# Editing an antibody against a STAS/SEC14 domain-containing protein

Target, a STAS/SEC14 domain-containing protein from Alteromonadales: MKQHGSYQLELRDRTIIVRFTAAWNRETAESMCRDFLELAQTLAAKPWACLVDLRDWGLGGPEVMEPIFEVNHWCAANNQQFEAVVCSKQLQQFFIQQLHTALPNTESRFFETEAEALDWLNDKGFC

Starting antibody Fv: VH: QVQLQQSGAELMKPGASVKISCKATGYTFRNNYAAWVKQRPGHGLEWIGEILPSSGKANYNEKFKGKATFTADTSSNTAYMQLSSLTSEDSAVYYCARRIAHLPGYEYWGQGTTLTVSS VL: DIQMTQTTSSLSASLGDRVTISCRASQDEEIVVNWYQQKPDGTVKLLIYYTDYLQSGVPSRFSGSGSGTDYSLTISNLEQEDIATYFCQQLGVGSSTFGGGTKLEIK

Backbone model:
Amino acid sequence: MKQHGSYQLELRDRTIIVRFTAAWNRETAESMCRDFLELAQTLAAKPWACLVDLRDWGLGGPEVMEPIFEVNHWCAANNQQFEAVVCSKQLQQFFIQQLHTALPNTESRFFETEAEALDWLNDKGFC
Amino acid sequence: QVQLQQSGAELMKPGASVKISCKATGYTFRNNYAAWVKQRPGHGLEWIGEILPSSGKANYNEKFKGKATFTADTSSNTAYMQLSSLTSEDSAVYYCARRIAHLPGYEYWGQGTTLTVSS
Amino acid sequence: DIQMTQTTSSLSASLGDRVTISCRASQDEEIVVNWYQQKPDGTVKLLIYYTDYLQSGVPSRFSGSGSGTDYSLTISNLEQEDIATYFCQQLGVGSSTFGGGTKLEIK
Repeated sequence: MKQHGSYQLELRDRTIIVRFTAAWNRETAESMCRDFLELAQTLAAKPWACLVDLRDWGLGGPEVMEPIFEVNHWCAANNQQFEAVVCSKQLQQFFIQQLHTALPNTESRFFETEAEALDWLNDKGFC
Repeated sequence: QVQLQQSGAELMKPGASVKISCKATGYTFRNNYAAWVKQRPGHGLEWIGEILPSSGKANYNEKFKGKATFTADTSSNTAYMQLSSLTSEDSAVYYCARRIAHLPGYEYWGQGTTLTVSS
Repeated sequence: DIQMTQTTSSLSASLGDRVTISCRASQDEEIVVNWYQQKPDGTVKLLIYYTDYLQSGVPSRFSGSGSGTDYSLTISNLEQEDIATYFCQQLGVGSSTFGGGTKLEIK
């Protein structure tokens, strides 16, 4: 199946920055999860953080949420301490909060701007 | 094969408390909400709230804060709702329902528990 | 919180008809809307979640649509087993409301 929507990943020291764009299908979600895990595995032995930028994300169906949920479960078992989420819509926040149920020990916070999210992560010692 | 089995009908006096149980069998989701819904005769469905058993965190409809209290026992896969200070307005059928936390629909429903509060 | 209104409380239709049941949200926001069927014996079943996703095991004659404040459930080719009351539901962060229900009868 052809991918719909896109993502970008960037590693800054011990913080993964990921940006979601447009509406996703299963193929895009699975591709992002594979690429994300490849980066996160290099960080797994020590504390790390994530910034997720959802401002241009058009969501996706339930087939998108399941692979992301499984990645979050892995992250919780592998030393993710912080997640900053930049979002512009309450529906984006709703779905991410449901996915965060897999991250019970990760401190998560929502921001309207990337600058606020980066400031928060800097105060925690990341990026 | 998932089944939600609720405890049996209750007849109570005003001022009492009652605890209704909802046991899931067939399988256990890693993270699933257990919700409670009220239906009075001739009325629609009214969401009371939900609990995430893995964390014990609960969200209540404002109308039911102070009336309903949720607990869960993950070892027995059972959710509980206690209703306090019962009045005739609490007479209803109470349903439990469950959903996988990252999916937004209540996929499984119990058979309902009838509560009658009479003086 | 967001209230869900089903202004039609009762509706009669013939076998084979296409039936649309409406639900209106009190606020113009993006929301999660689900649809449930309650049979006369009290049994409740999820039909549609997140506006238009068909639950596993539900016949394809059921469909959902909507955005903003206006949401609907459509039953194509109405069958006898579709005698029930239909509820919409908004599900949000830590909150939820049901519509008042629409009772469907076959004439």

Numbering is sequential along each chain. H: and L: mark the antibody's heavy and light chains, and unprefixed residues belong to the target. All structures, and all verdicts on binding, are computed rather than measured.

The site is largely helical. CDR-H3 reaches Pro62, Met65, Glu66 and Phe69 on one side and Phe94, Phe95, Gln98 and Thr101 on the other, while the light chain covers Gly61, Pro62, Lys89, Leu91, Phe94 and Phe95. Each variant is compared with the parent sequence, the best design up to that point.

## Variant 1

Suppose L:V32A and L:Y49F were introduced. What would happen to binding?

Prediction: It would probably weaken, so the parent sequence stays. L:Val32 rests against Phe94 and Phe95, whereas alanine only grazes Leu91, and L:Tyr50 loses Leu91 too. L:Phe49 keeps the tyrosine's contact with Pro62. The shortened valine is the likelier cause, though neither edit is tested alone.

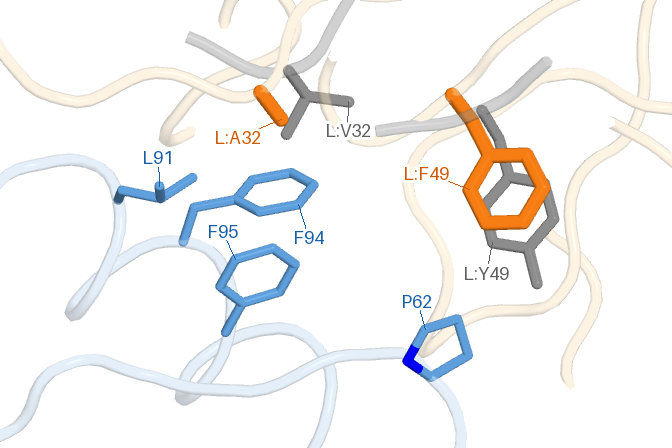
L:V32A and L:Y49F near Pro62, Leu91, Phe94 and Phe95, with old side chains gray, new ones orange and target residues blue. Only one of the repeated predictions is pictured each time, with dashes for its possible hydrogen bonds; only those that persist from model to model count as bonds in the text.

## Variant 2

Would you expect H:H102Y to help this binder engage the target?

Prediction: Yes, it should help, and the edit enters the parent sequence. Tyrosine keeps histidine's contacts with Met65, Glu66 and Phe69 but drops its hydrogen bond to Glu66. H:Arg30 and H:Asn31 gain hydrogen bonds to His73, while the light chain loses its Lys89 salt bridge and Gly61 backbone bond. Tyrosine may suit this partly hydrophobic patch better.

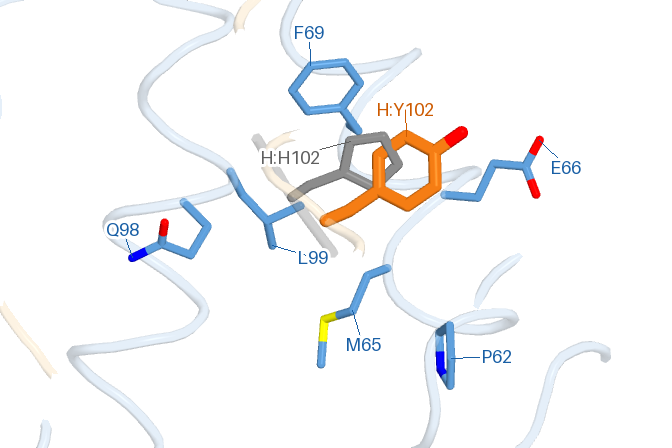
H:H102Y beside Met65, Glu66 and Phe69.

## Variant 3

Rate L:L91E as positive, negative or null for affinity.

Prediction: Null, most likely, and the edit is not kept. Glutamate lies against Phe94, which leucine only brushes in this parent. L:Val93 gains Gln93, but H:Asn31 loses Phe69 and His73, and L:Tyr53 loses Gly61. The changes may offset one another.

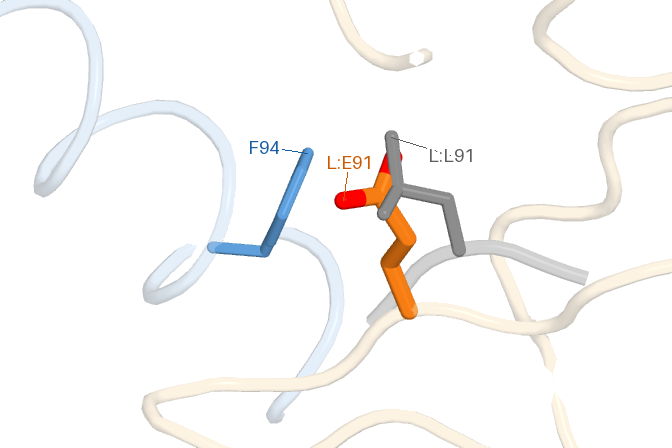
L:L91E beside Phe94.

## Variant 4

I only have budget for variants expected to improve binding. Does H:P104N qualify?

Prediction: It doesn't; modelled binding falls sharply and the edit is dropped. H:Pro104 nestles against Phe94 and Phe95, while asparagine retains only a faint touch on Phe95. Proline probably supplies both a nonpolar face for these rings and a constraint on the shape of CDR-H3.

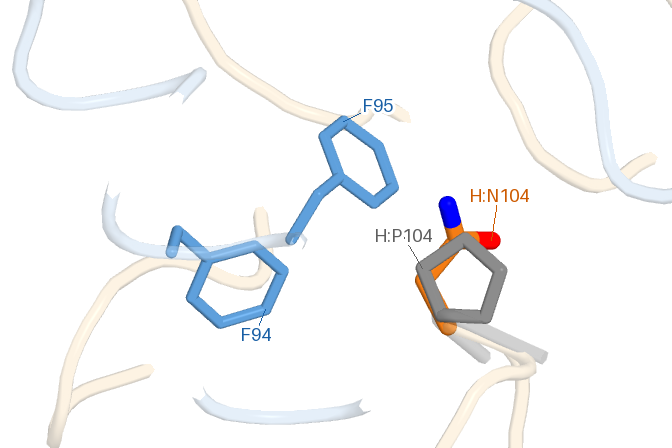
H:P104N beside Phe94 and Phe95.

## Variant 5

What is H:R99L likely to do to binding?

Prediction: Likely diminish it, so arginine stays. H:Arg99 hydrogen-bonds to Gln98, which leucine scarcely reaches and cannot bond with through its side chain. CDR-H1 also loses Phe69 and His73, although H:Asn31 gains a backbone bond with Thr101.

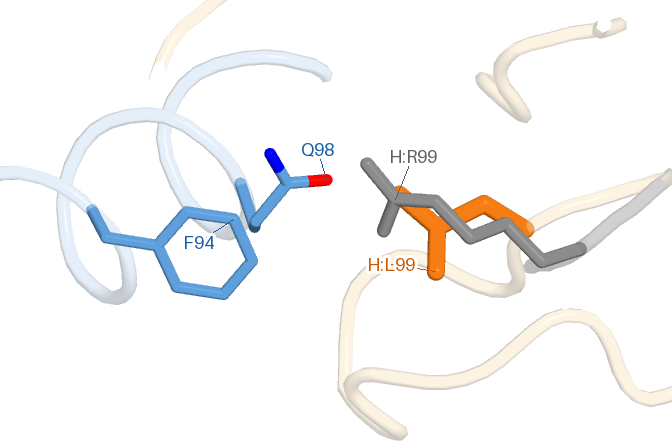
H:R99L near Phe94 and Gln98.

## Variant 6

Gain, loss or no change from H:Y102F?

Prediction: Loss, so tyrosine remains. Phenylalanine meets the same Met65, Glu66 and Phe69, and the contacts do not explain the difference. The hydroxyl may be more comfortable than a bare ring near charged Glu66.

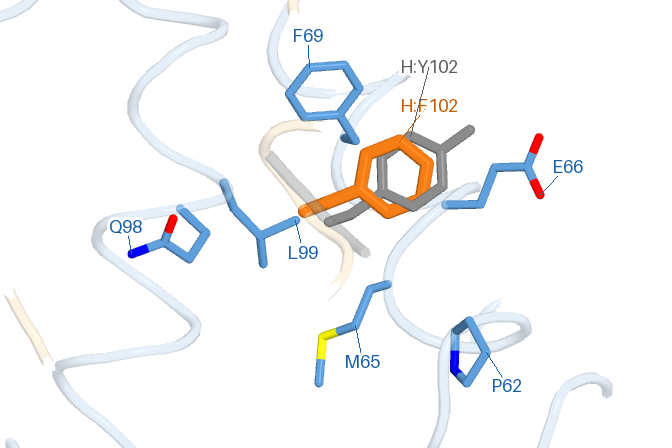
H:Y102F beside Met65, Glu66 and Phe69.

## Variant 7

Suppose H:R99K were introduced. What would happen to binding?

Prediction: It would probably weaken, and the parent sequence stands. Lysine preserves the charge and the Gln98 hydrogen bond, yet H:Asn31 loses Phe69 and His73, as it does with leucine here. Arginine's length and flat guanidinium group may help position the neighboring loop.

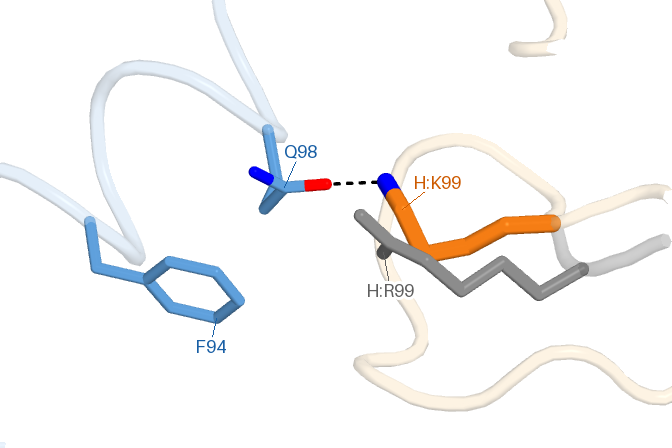
H:R99K near Phe94 and Gln98.

## Variant 8

Would you expect H:Y102N with L:Y50R to help engagement?

Prediction: No, the pair should hinder it severely, and neither is kept. H:Asn102 holds Met65 but gives up Glu66 and Phe69. L:Arg50 trades tyrosine's contacts with Leu91 and Phe95 for a hydrogen bond to the Gly60 backbone, and H:Asn31 loses its His73 bond. Both edits uncover hydrophobic surface, so either could be responsible.

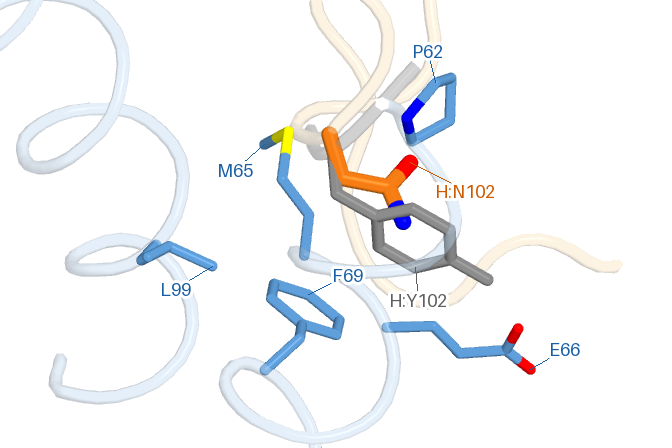
H:Y102N near Met65, Glu66 and Phe69.

## Variant 9

Rate H:Y33K as positive, negative or null for affinity.

Prediction: Negative, most likely, leaving the parent sequence unchanged. Both residues hydrogen-bond to Gln98, so the contacts offer no explanation. An added positive charge may be unwelcome in a region that already holds H:Arg99.

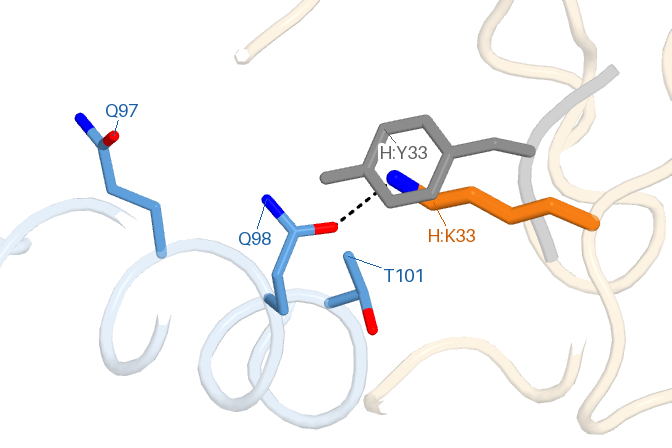
H:Y33K near Gln97, Gln98 and Thr101.

## Variant 10

On a budget for expected improvements only, does H:F29Y with H:Y33L qualify?

Prediction: It qualifies; computed binding goes up, and both edits join the parent sequence. H:Phe29 makes no lasting contact, but tyrosine lies against Phe69 and hydrogen-bonds to Glu70, a bond its hydroxyl makes possible. H:Leu33 gives up the Gln98 bond and stays clear of the target. The new contacts point to H:Tyr29, though the edits are not separated.

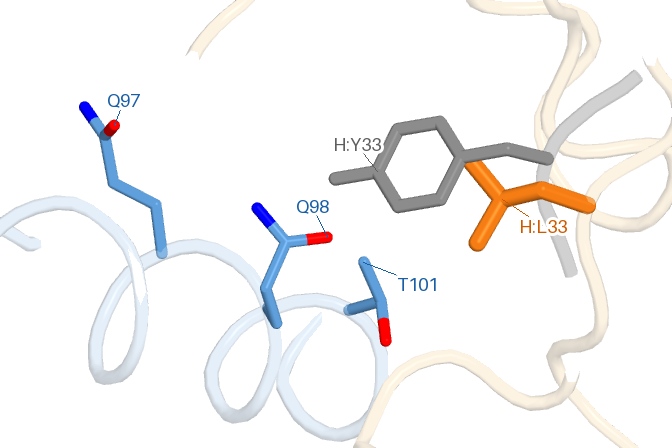
H:Y33L near Gln97, Gln98 and Thr101.

## Variant 11

What are H:Y29N and H:P104D likely to do to binding?

Prediction: Likely diminish it greatly, and both are discarded. The complex cannot be modelled reliably, so the new contacts are unknown. The edits remove the tyrosine that meets Phe69 and Glu70 and the proline that meets Phe94 and Phe95. A carboxylate would plausibly suit those two rings poorly.

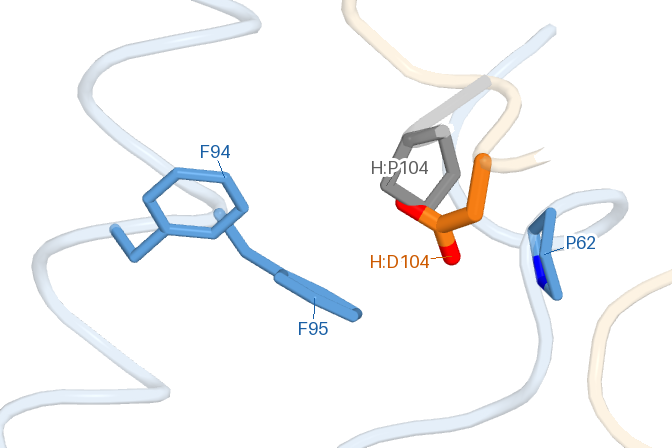
H:P104D with Pro62, Phe94 and Phe95.

## Variant 12

Gain, loss or no change from H:R30Q with L:E30Q?

Prediction: No real change, so the parent sequence is retained. H:Gln30 abandons arginine's salt bridge with Glu70 and its hydrogen bond and packing with His73. L:Gln30 touches Leu91 just as glutamate does. These charges appear dispensable, perhaps because water competes for such interactions.

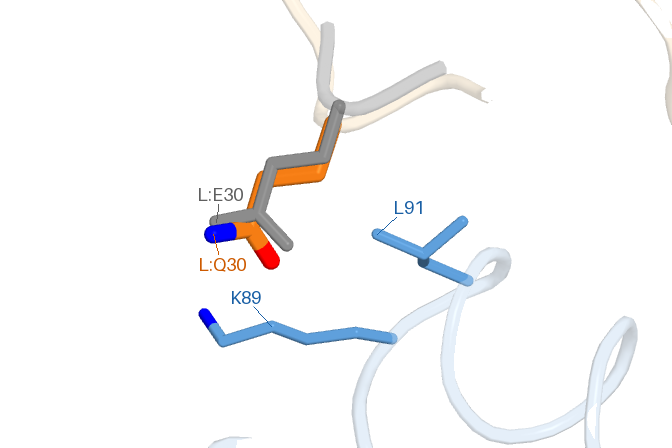
L:E30Q near Lys89 and Leu91.

## Variant 13

Suppose H:N31G were introduced. What would happen to binding?

Prediction: Probably little change at all, and asparagine stays. Glycine loses both the Phe69 contact and the hydrogen bond to the Thr101 backbone. They seem to contribute little, which also cautions against blaming earlier losses on H:Asn31 alone.

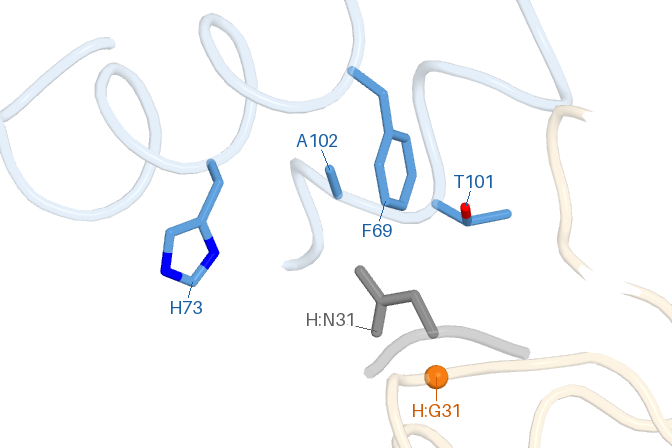
H:N31G near Phe69, His73 and Thr101.

## Variant 14

Would you expect H:Y29F with H:Y102H to help engagement?

Prediction: No, they should hinder it, so both tyrosines remain. H:Phe29 loses Phe69 and Glu70, while H:His102 still meets Met65, Glu66 and Phe69. H:Ala101 also loses Phe69, and L:Val93 loses Gln97. Both edits restore starting residues, and the result agrees with variants 2 and 10 without dividing the blame.

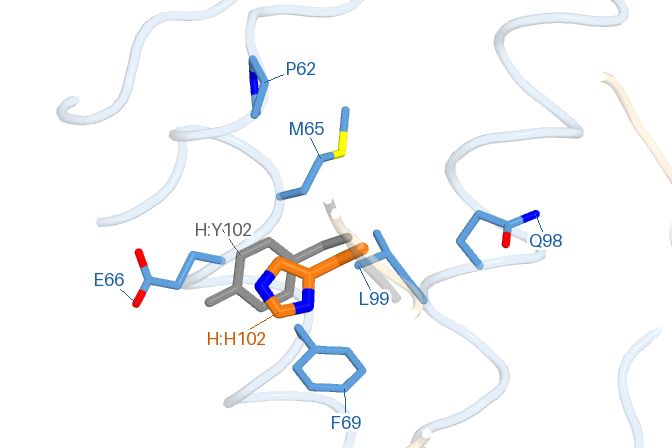
H:Y102H beside Met65, Glu66 and Phe69.

## Variant 15

Rate H:L33Y with H:Y102P as positive, negative or null for affinity.

Prediction: Positive, most likely, and both enter the parent sequence. H:Pro102 keeps Met65 and Phe69 and exchanges Glu66 for Leu99, so its partners are all hydrophobic. H:Tyr33 reaches Thr101, where leucine makes no contact. H:Arg30 leaves Glu70 and His73 for Pro104, L:Val93 gains Gln93, and H:Ala101 loses Phe69. Proline may fit snugly and stiffen the loop, but the restored tyrosine could also contribute.

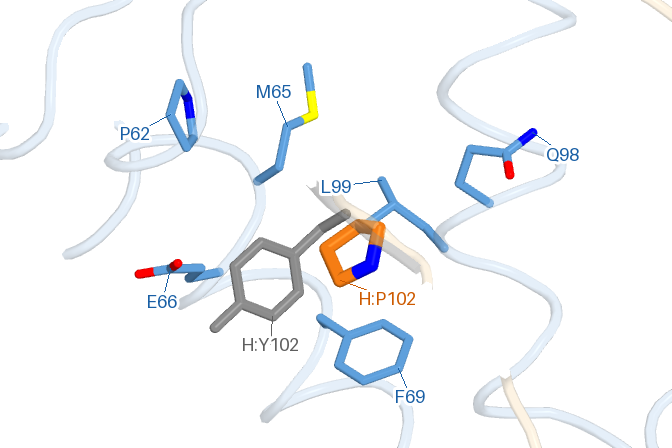
H:Y102P among Met65, Glu66, Phe69 and Leu99.

## Variant 16

With budget only for expected improvements, does H:P104N with L:L91E qualify?

Prediction: It doesn't; modelled binding drops steeply and neither edit is kept. The antibody shifts on the target. H:Asn104 leaves Phe94 and Phe95 to skim Pro62 and Met65, L:Glu91 only grazes Phe94, and CDR-H1 rearranges, with H:Tyr33 moving from Thr101 to Phe69. Variants 3 and 4 test these edits singly in an earlier parent and implicate the lost proline.

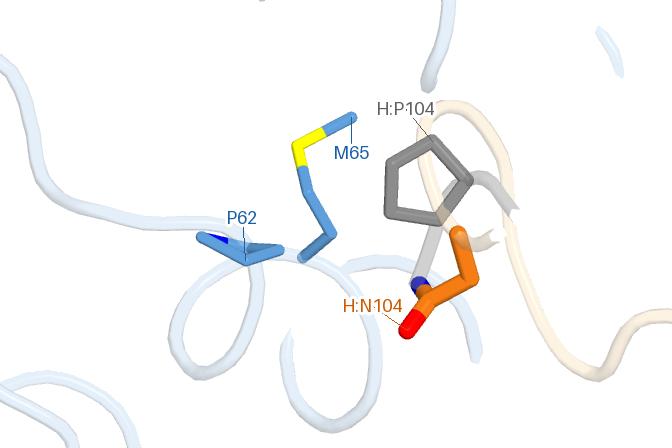
H:P104N near Pro62 and Met65, with the old binder laid onto the new pose.

## Variant 17

What are H:P102H and L:G94Q likely to do to binding?

Prediction: Likely diminish it greatly, so the parent sequence stands. Histidine keeps Met65 and Phe69 and hydrogen-bonds to Glu66, but loses Leu99. H:Ala101 loses Gln98 and H:Arg30 loses Pro104, while H:Asn31 gains a bond to the Thr101 backbone. L:94 stays off the target either way. Losing H:Pro102 is a plausible cause, but replacing a flexible glycine could also disturb CDR-L3.

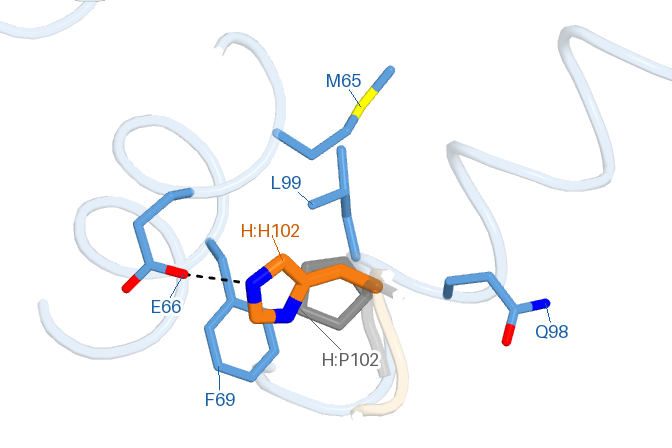
H:P102H among Met65, Glu66, Phe69 and Leu99.

## The resulting design

The best design overall is variant 15: VH: QVQLQQSGAELMKPGASVKISCKATGYTYRNNYAAWVKQRPGHGLEWIGEILPSSGKANYNEKFKGKATFTADTSSNTAYMQLSSLTSEDSAVYYCARRIAPLPGYEYWGQGTTLTVSS VL: DIQMTQTTSSLSASLGDRVTISCRASQDEEIVVNWYQQKPDGTVKLLIYYTDYLQSGVPSRFSGSGSGTDYSLTISNLEQEDIATYFCQQLGVGSSTFGGGTKLEIK

It differs from the start by H:F29Y and H:H102P and is predicted to bind far better, with a confidently modelled interface.

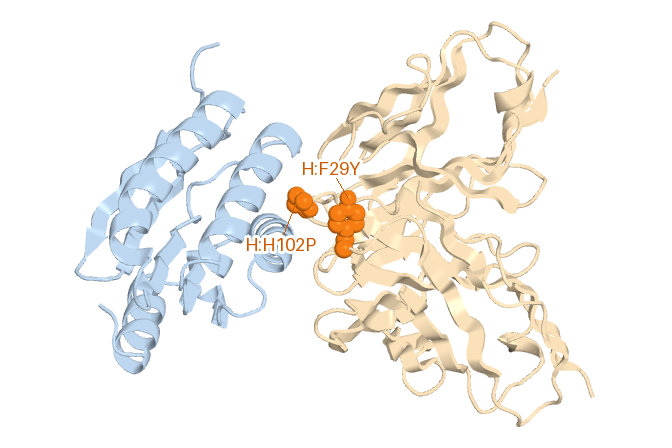
The whole final complex, with the target pale blue, the binder pale orange and side chains that differ from the start as orange spheres.

## What this target wants

The predictions favor nonpolar cover on two patches. Phe94 and Phe95 want proline at H:104, supported by valine at L:32 and tyrosine at L:50, although those two are only changed in pairs. Met65, Phe69 and Leu99 are best served by proline at H:102, alongside H:Tyr33. Tyrosine at H:102 also fares better than histidine or phenylalanine.

They also favor arginine at H:99, facing Gln98. Tyrosine at H:29 accompanies a predicted gain, but it makes no lasting contact in the final model, so its role is uncertain. H:30, H:31, L:30 and L:91 tolerate the edits tried.

The predictions argue against polar or charged residues at H:104, lysine at H:33, leucine or lysine at H:99, and edits that uncover either hydrophobic patch. A hydrogen bond to Glu66 or Gly60 is not expected to make up for lost packing.